Student: The target is adenylylsulfate kinase from Campylobacterales: MQGTLVYITGLSGSGKSTLAKAVVNDLLNLFKIHAIYLDGDLLRSCVSNDNYTLQGRLEMASYYVKVAKLLVDQGFIVVLSTISMFEAVRTFNRENFENYLEVFLDVSEEIRKNRDPKDFYKSNIQNMAGLNQTIELPTKSHLVFKDNYDIRCASKNIVEKII

The starting minibinder is: GAEESLARIDALEAILERLQADPGSDEEELEEALEEAVEAIEEEENPEIKDNLQVVVELVRALINKPTEDAIKNVSPLVRDQLSQARAEA

Structure prediction before any mutation:
Amino acid sequence: MQGTLVYITGLSGSGKSTLAKAVVNDLLNLFKIHAIYLDGDLLRSCVSNDNYTLQGRLEMASYYVKVAKLLVDQGFIVVLSTISMFEAVRTFNRENFENYLEVFLDVSEEIRKNRDPKDFYKSNIQNMAGLNQTIELPTKSHLVFKDNYDIRCASKNIVEKII
Amino acid sequence: GAEESLARIDALEAILERLQADPGSDEEELEEALEEAVEAIEEEENPEIKDNLQVVVELVRALINKPTEDAIKNVSPLVRDQLSQARAEA
């Protein structure tokens, strides 16, 4: 009973949820595969964790992948989108998921700011309040899409690697 | 309101109970019930309840389409945890 984790990560405004939804839709429409979409923001609401320190964010990111592990062990394809960038979590994924595809949306600050200025400024205010996150950018992702990547092409590429 | 939120929660719980009682029963009927629940959830005004129910929809949809005894047994506690959180919020 072997499922697959598709782990889509990137900073706010990089298009994570849009790409994740495209992948789920393509799996369904082209292959009749019902993948599970987990959005990191939704999972935060579902755990009632208000700890925004570095440790709290690491614990939440770890929870997301443990939920994904439960589902993948049942044979599901899970597409998880998250903005938490912890190397320890990516290492856990590589060690604990037999079928694992890591996707990094490497989108410049300029483009991300233009896509969602309100959310971008909210993140900057938190940094000014001394709530800076340590961001460990991926260097070993299986797929990297940059800047104005084409969502349709990116989704097709992901789907081809997990079918 | 609260009555509407509880009705949306109840609809999803009823689908799970059917899956637990008779795995692999009428997939088309269960998908119809889920589609009705999804339409109702779109009108949910409480964002925390809506988030919990959207996760439940994804889990239940997966179980409807792969209703193995093990999947239902192992995933159901997660579904019930999300529904319980939604009830507490309502």

All structures and mutation effects here are computed predictions, not measurements.

What verdict would you give the binder mutation D51->N?

Tutor: Neutral; predicted binding is flat, so the start remains the running best. In helix 3, D51 hydrogen-bonds to target S45 and rests against L42. Asparagine keeps only the L42 contact, suggesting that the charge and hydrogen bond add little overall.

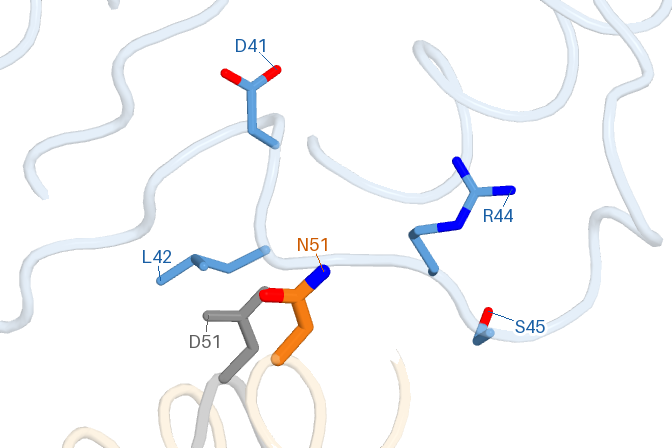
D51->N near target L42 and S45, with the old side chain gray, the new one orange and target residues blue. These views use one predicted model apiece and draw its polar contacts as dashes; the discussion ignores those that don't recur across predictions.

Student: Is it true that D51->A with N65->H would leave binding unaffected?

Tutor: No, predicted binding rises, making this the running best. Alanine only grazes target L42 and S45, while histidine, further along helix 3, lies against target H34 without asparagine's hydrogen bond. A smaller residue at 51 or a ring at 65 could help; this step cannot separate them.

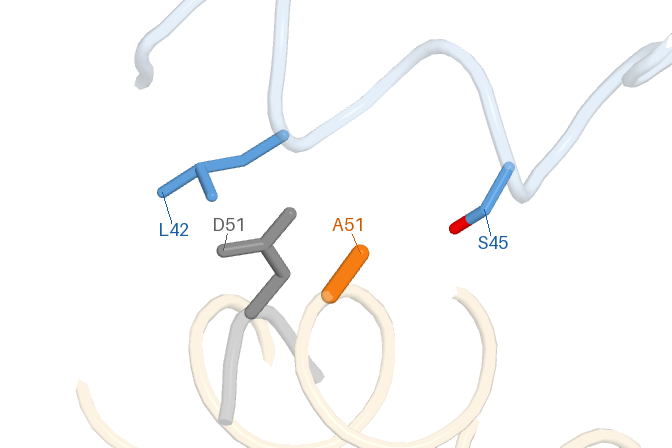
D51->A beside target L42 and S45.

Student: Does Q85->G gain or lose affinity compared with the running best?

Tutor: Neither; modelled affinity is conserved, and Q85 stays. This helix 4 glutamine only brushes target S45 and C46, so glycine, with no steady contact, has little to lose.

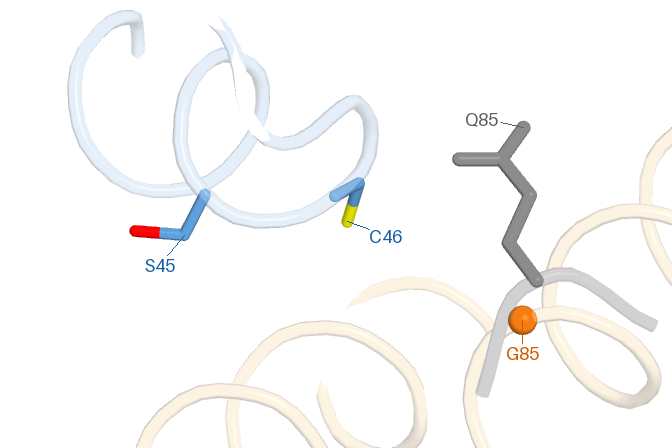
Q85->G near target S45 and C46.

Student: What is your verdict on A62->Y?

Tutor: Very unfavourable; predicted binding falls sharply. A62, in helix 3, nestles against target I36 and F76. The variant cannot be placed reliably, perhaps because a tyrosine ring overfills a space suited to a methyl group.

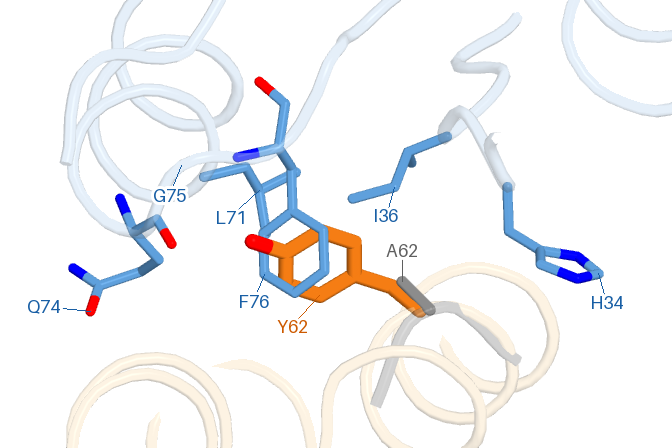
A62->Y laid onto the earlier design's pose, near target I36, L71 and F76.

Student: Would A51->K with V75->L leave binding unaffected?

Tutor: No, predicted binding drops steeply. A51 skims target L42 and S45, and V75 in helix 4 meets target L71. Either longer side chain might crowd the interface, but the variant's position is too uncertain to tell.

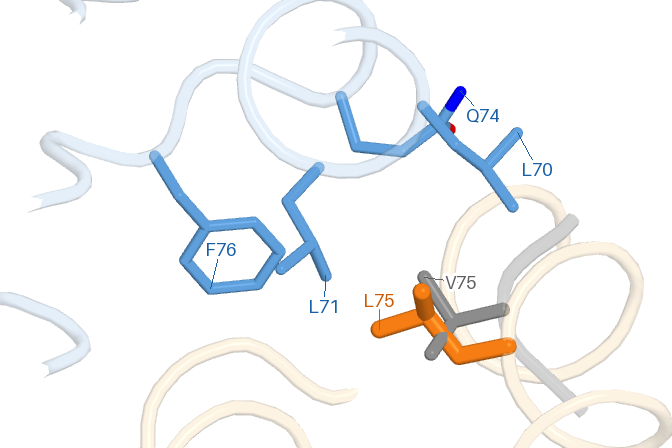
V75->L near target L70, L71 and F76.

Student: Does E48->W with A51->T gain or lose affinity?

Tutor: It loses much predicted affinity. Helix 3's E48 hydrogen-bonds to target N49, whereas tryptophan leans on C46, and threonine presses against target L42 and L43. Binder Q82 loses target C46, and binder K66 its bond to target G75, so the added bulk may unsettle the fit.

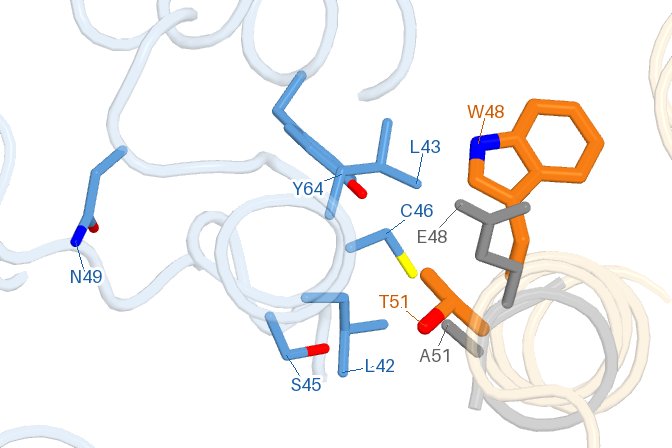
A51->T and E48->W near target L42, L43, C46 and N49.

Student: How would you judge L63->V?

Tutor: Very unfavourable; modelled binding goes far down, with no dependable placement. L63 hardly reaches target F76, so its contacts don't explain this. Valine, shorter and less suited to helices, might weaken helix 3's packing within the binder.

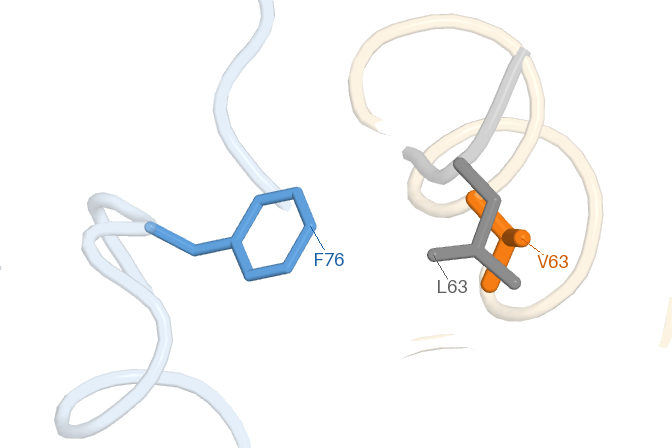
L63->V near target F76.

Student: Is binding unaffected by V55->M with L78->K?

Tutor: No, it is predicted to drop greatly. V55 in helix 3 sits against target L42 and L43; methionine instead reaches Y64 and V67 as the binder shifts. In helix 4, lysine keeps L78's contact with target L70 and adds Y63, but brings charge to a nonpolar patch. Either mutation could be responsible.

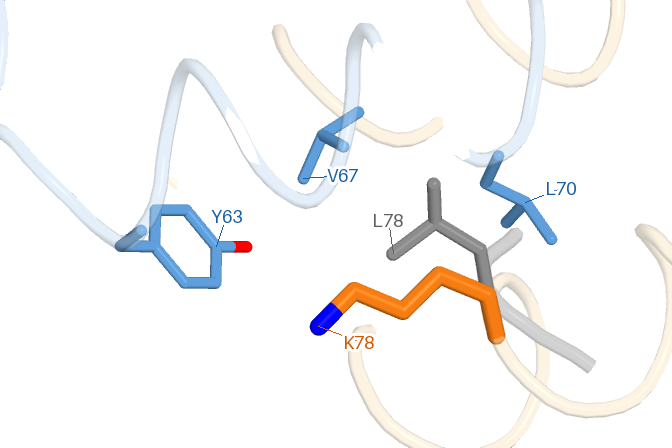
L78->K near target Y63, V67 and L70.

Student: Does H65->N with K66->R gain or lose affinity?

Tutor: It loses predicted affinity. Asparagine regains its hydrogen bond to target H34, and arginine, in the binder's loop, preserves lysine's contacts with target F76 and the G75 backbone. These contacts don't explain the loss, though it fits a preference for histidine at 65.

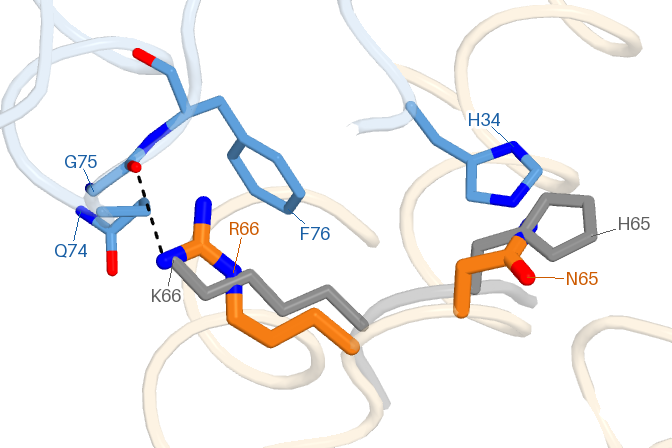
K66->R and H65->N near target H34, G75 and F76.

Student: What verdict does E58->P with L63->I get?

Tutor: Unfavourable; computed binding goes down. Position 58 still only grazes target I36 and Y37, and position 63 target F76, but binder V75 loses target L71. Proline lacks the backbone NH that helices use and may distort helix 3, though isoleucine could also contribute.

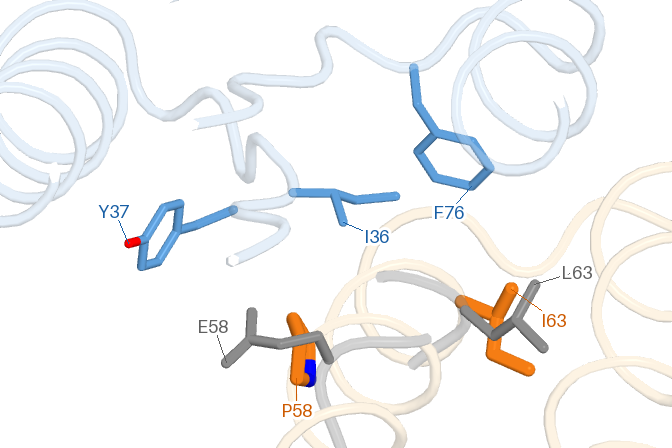
E58->P and L63->I near target I36, Y37 and F76.

Student: Is it true that E48->K would leave binding unaffected?

Tutor: No, predicted binding rises, and K48 joins A51 and H65 in the running best. Lysine trades the bond to target N49 for one to the C46 backbone and lies against S48. Binder N52 and E58 also gain bonds to the backbone of target C46 and Y37, respectively. Lysine can donate a hydrogen bond to a carbonyl, which glutamate cannot, and this may seat helix 3 better.

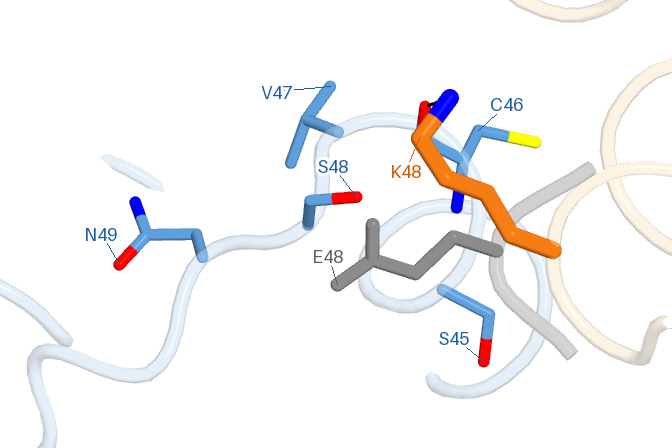
E48->K near target C46, S48 and N49.

Student: Does Q82->F gain or lose affinity?

Tutor: It gains a great deal of predicted affinity and becomes the running best. From helix 4, glutamine touches only target C46, while phenylalanine covers both L43 and C46. Binder L59 picks up target I36, and binder L78 target V67, although K48 loses its backbone bond. Burying a ring against this hydrophobic patch probably drives the gain.

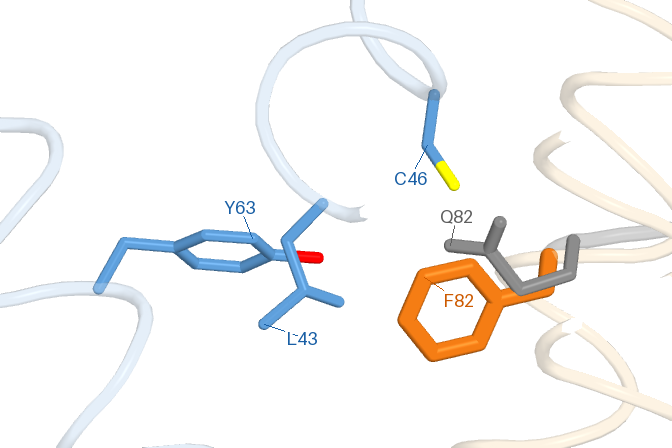
Q82->F near target L43, C46 and Y63.

Student: What is the verdict on N74->H?

Tutor: Neutral; expected binding is flat, and helix 4 keeps N74. Histidine still touches target Q74 but lacks asparagine's hydrogen bond to it, so that bond seems dispensable.

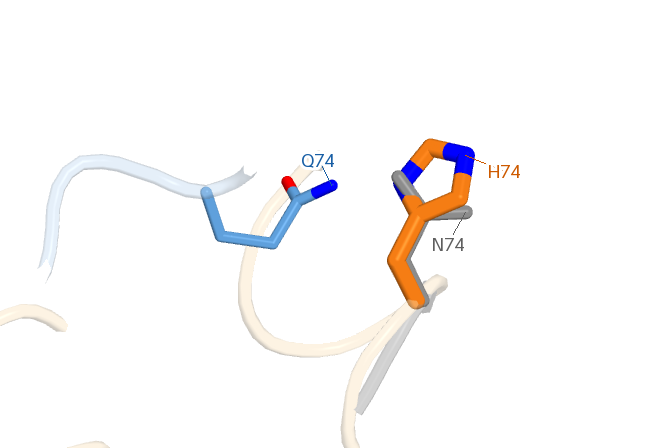
N74->H beside target Q74.

Student: Would N52->M with E58->L leave binding unchanged?

Tutor: No, predicted binding falls heavily. In helix 3, N52 bonds to the target backbone at C46, and E58 at Y37. Methionine still touches C46 and leucine skims Y37 and L42, but neither can replace those bonds, a plausible cause of the loss.

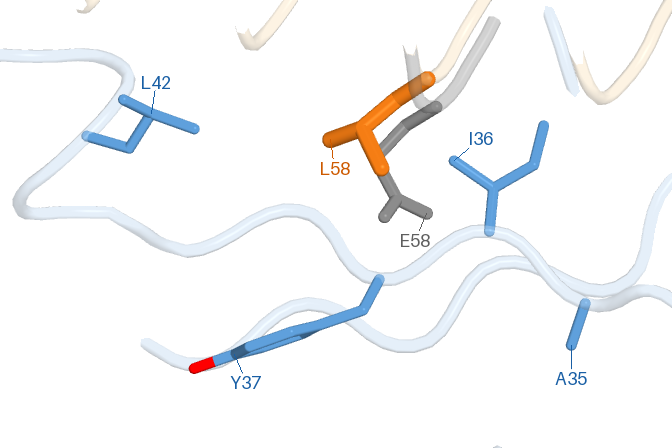
E58->L near target I36, Y37 and L42.

Student: Does K48->Q with F82->Q gain or lose affinity?

Tutor: It loses modelled affinity. Binder Q48 bonds to the target C46 backbone but gives up lysine's contacts with V47 and S48. Binder Q82 no longer reaches target L43, and L78 slips off target V67 and L71. Given the earlier Q82->F step, removing the ring probably contributes.

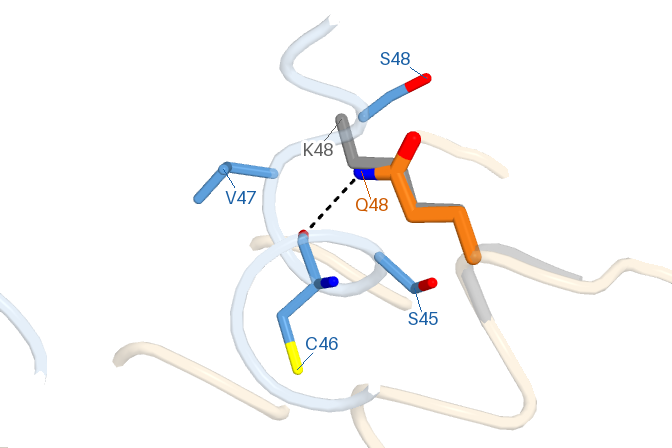
K48->Q near target C46, V47 and S48.

Student: How do you rate A51->L with H65->R?

Tutor: Very unfavourable; predicted binding plunges. Binder A51 fits against target S45 and C46, and H65 bonds to target H34. The variant has no trustworthy pose, so crowding by leucine and loss of the histidine ring are only possibilities.

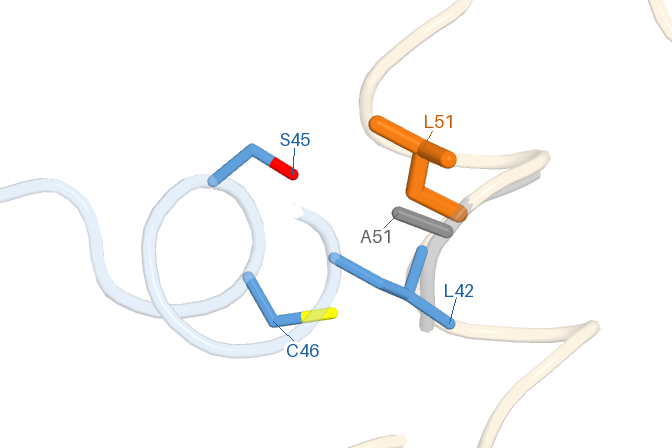
A51->L near target L42, S45 and C46.

Student: Would K66->F leave binding unaffected?

Tutor: Yes, essentially, in the prediction, and K66 stays. Phenylalanine loses lysine's bonds to the backbone of target Q74 and G75, but keeps touching F76 and adds M1. Nonpolar contact may offset the lost bonds.

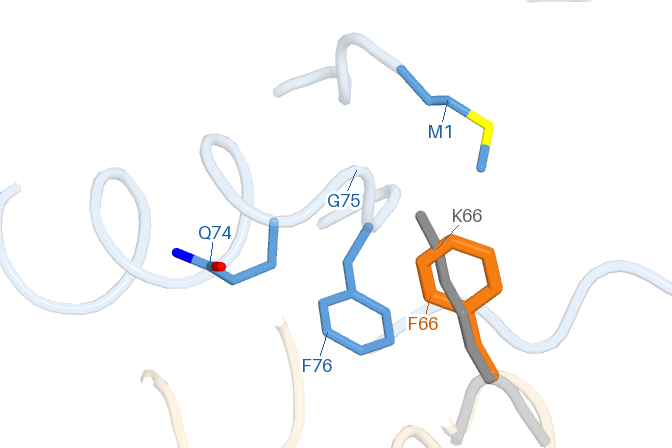
K66->F near target M1, Q74, G75 and F76.

Student: Does N52->F gain or lose affinity?

Tutor: It loses a lot of predicted affinity. The ring touches target C46 but cannot hydrogen-bond to its backbone. Binder K48 also loses target C46 and V47, and E58 its bond to target Y37. This site appears to need a compact polar side chain.

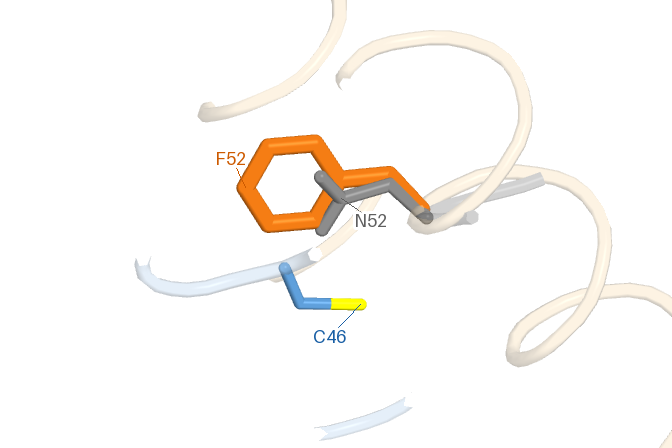
N52->F beside target C46.

Student: Which design is best overall?

Tutor: The one carrying E48->K, D51->A, N65->H and Q82->F, confidently modelled and predicted to bind far better than the start: GAEESLARIDALEAILERLQADPGSDEEELEEALEEAVEAIEEEENPKIKANLQVVVELVRALIHKPTEDAIKNVSPLVRDFLSQARAEA

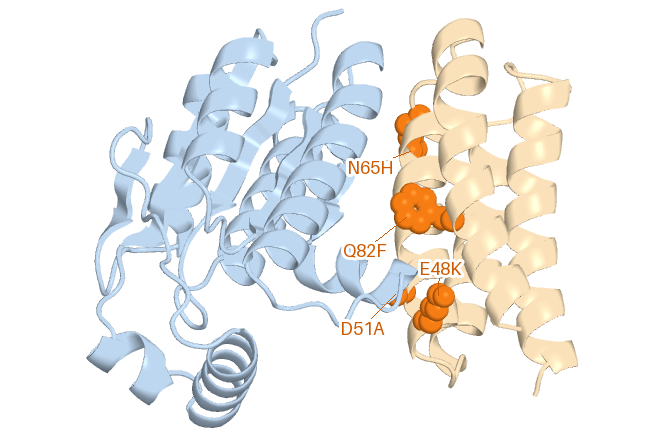
The final complex, with the target pale blue, the binder pale orange and side chains that differ from the start as orange spheres.

Student: What does this target want from a binder?

Tutor: The predictions favour a hydrophobic centre on helices 3 and 4. Binder F82 covers target L43 and C46, while binder V55, L59, A62, V75 and L78 meet the surface formed by target I36, L42, L43, V67, L71 and F76. Around it, they favour lysine at 48 and asparagine at 52 beside target C46, and probably glutamate at 58 by target Y37 and histidine at 65 by target H34. Binder positions 66, 74 and 85 each tolerate a substitution.

They also favour keeping 62 small, and probably 51, although the larger replacements for A51 all come paired with other mutations. They argue against a ring at 52 or valine at 63 and, less certainly, against proline at 58 or charge at 78.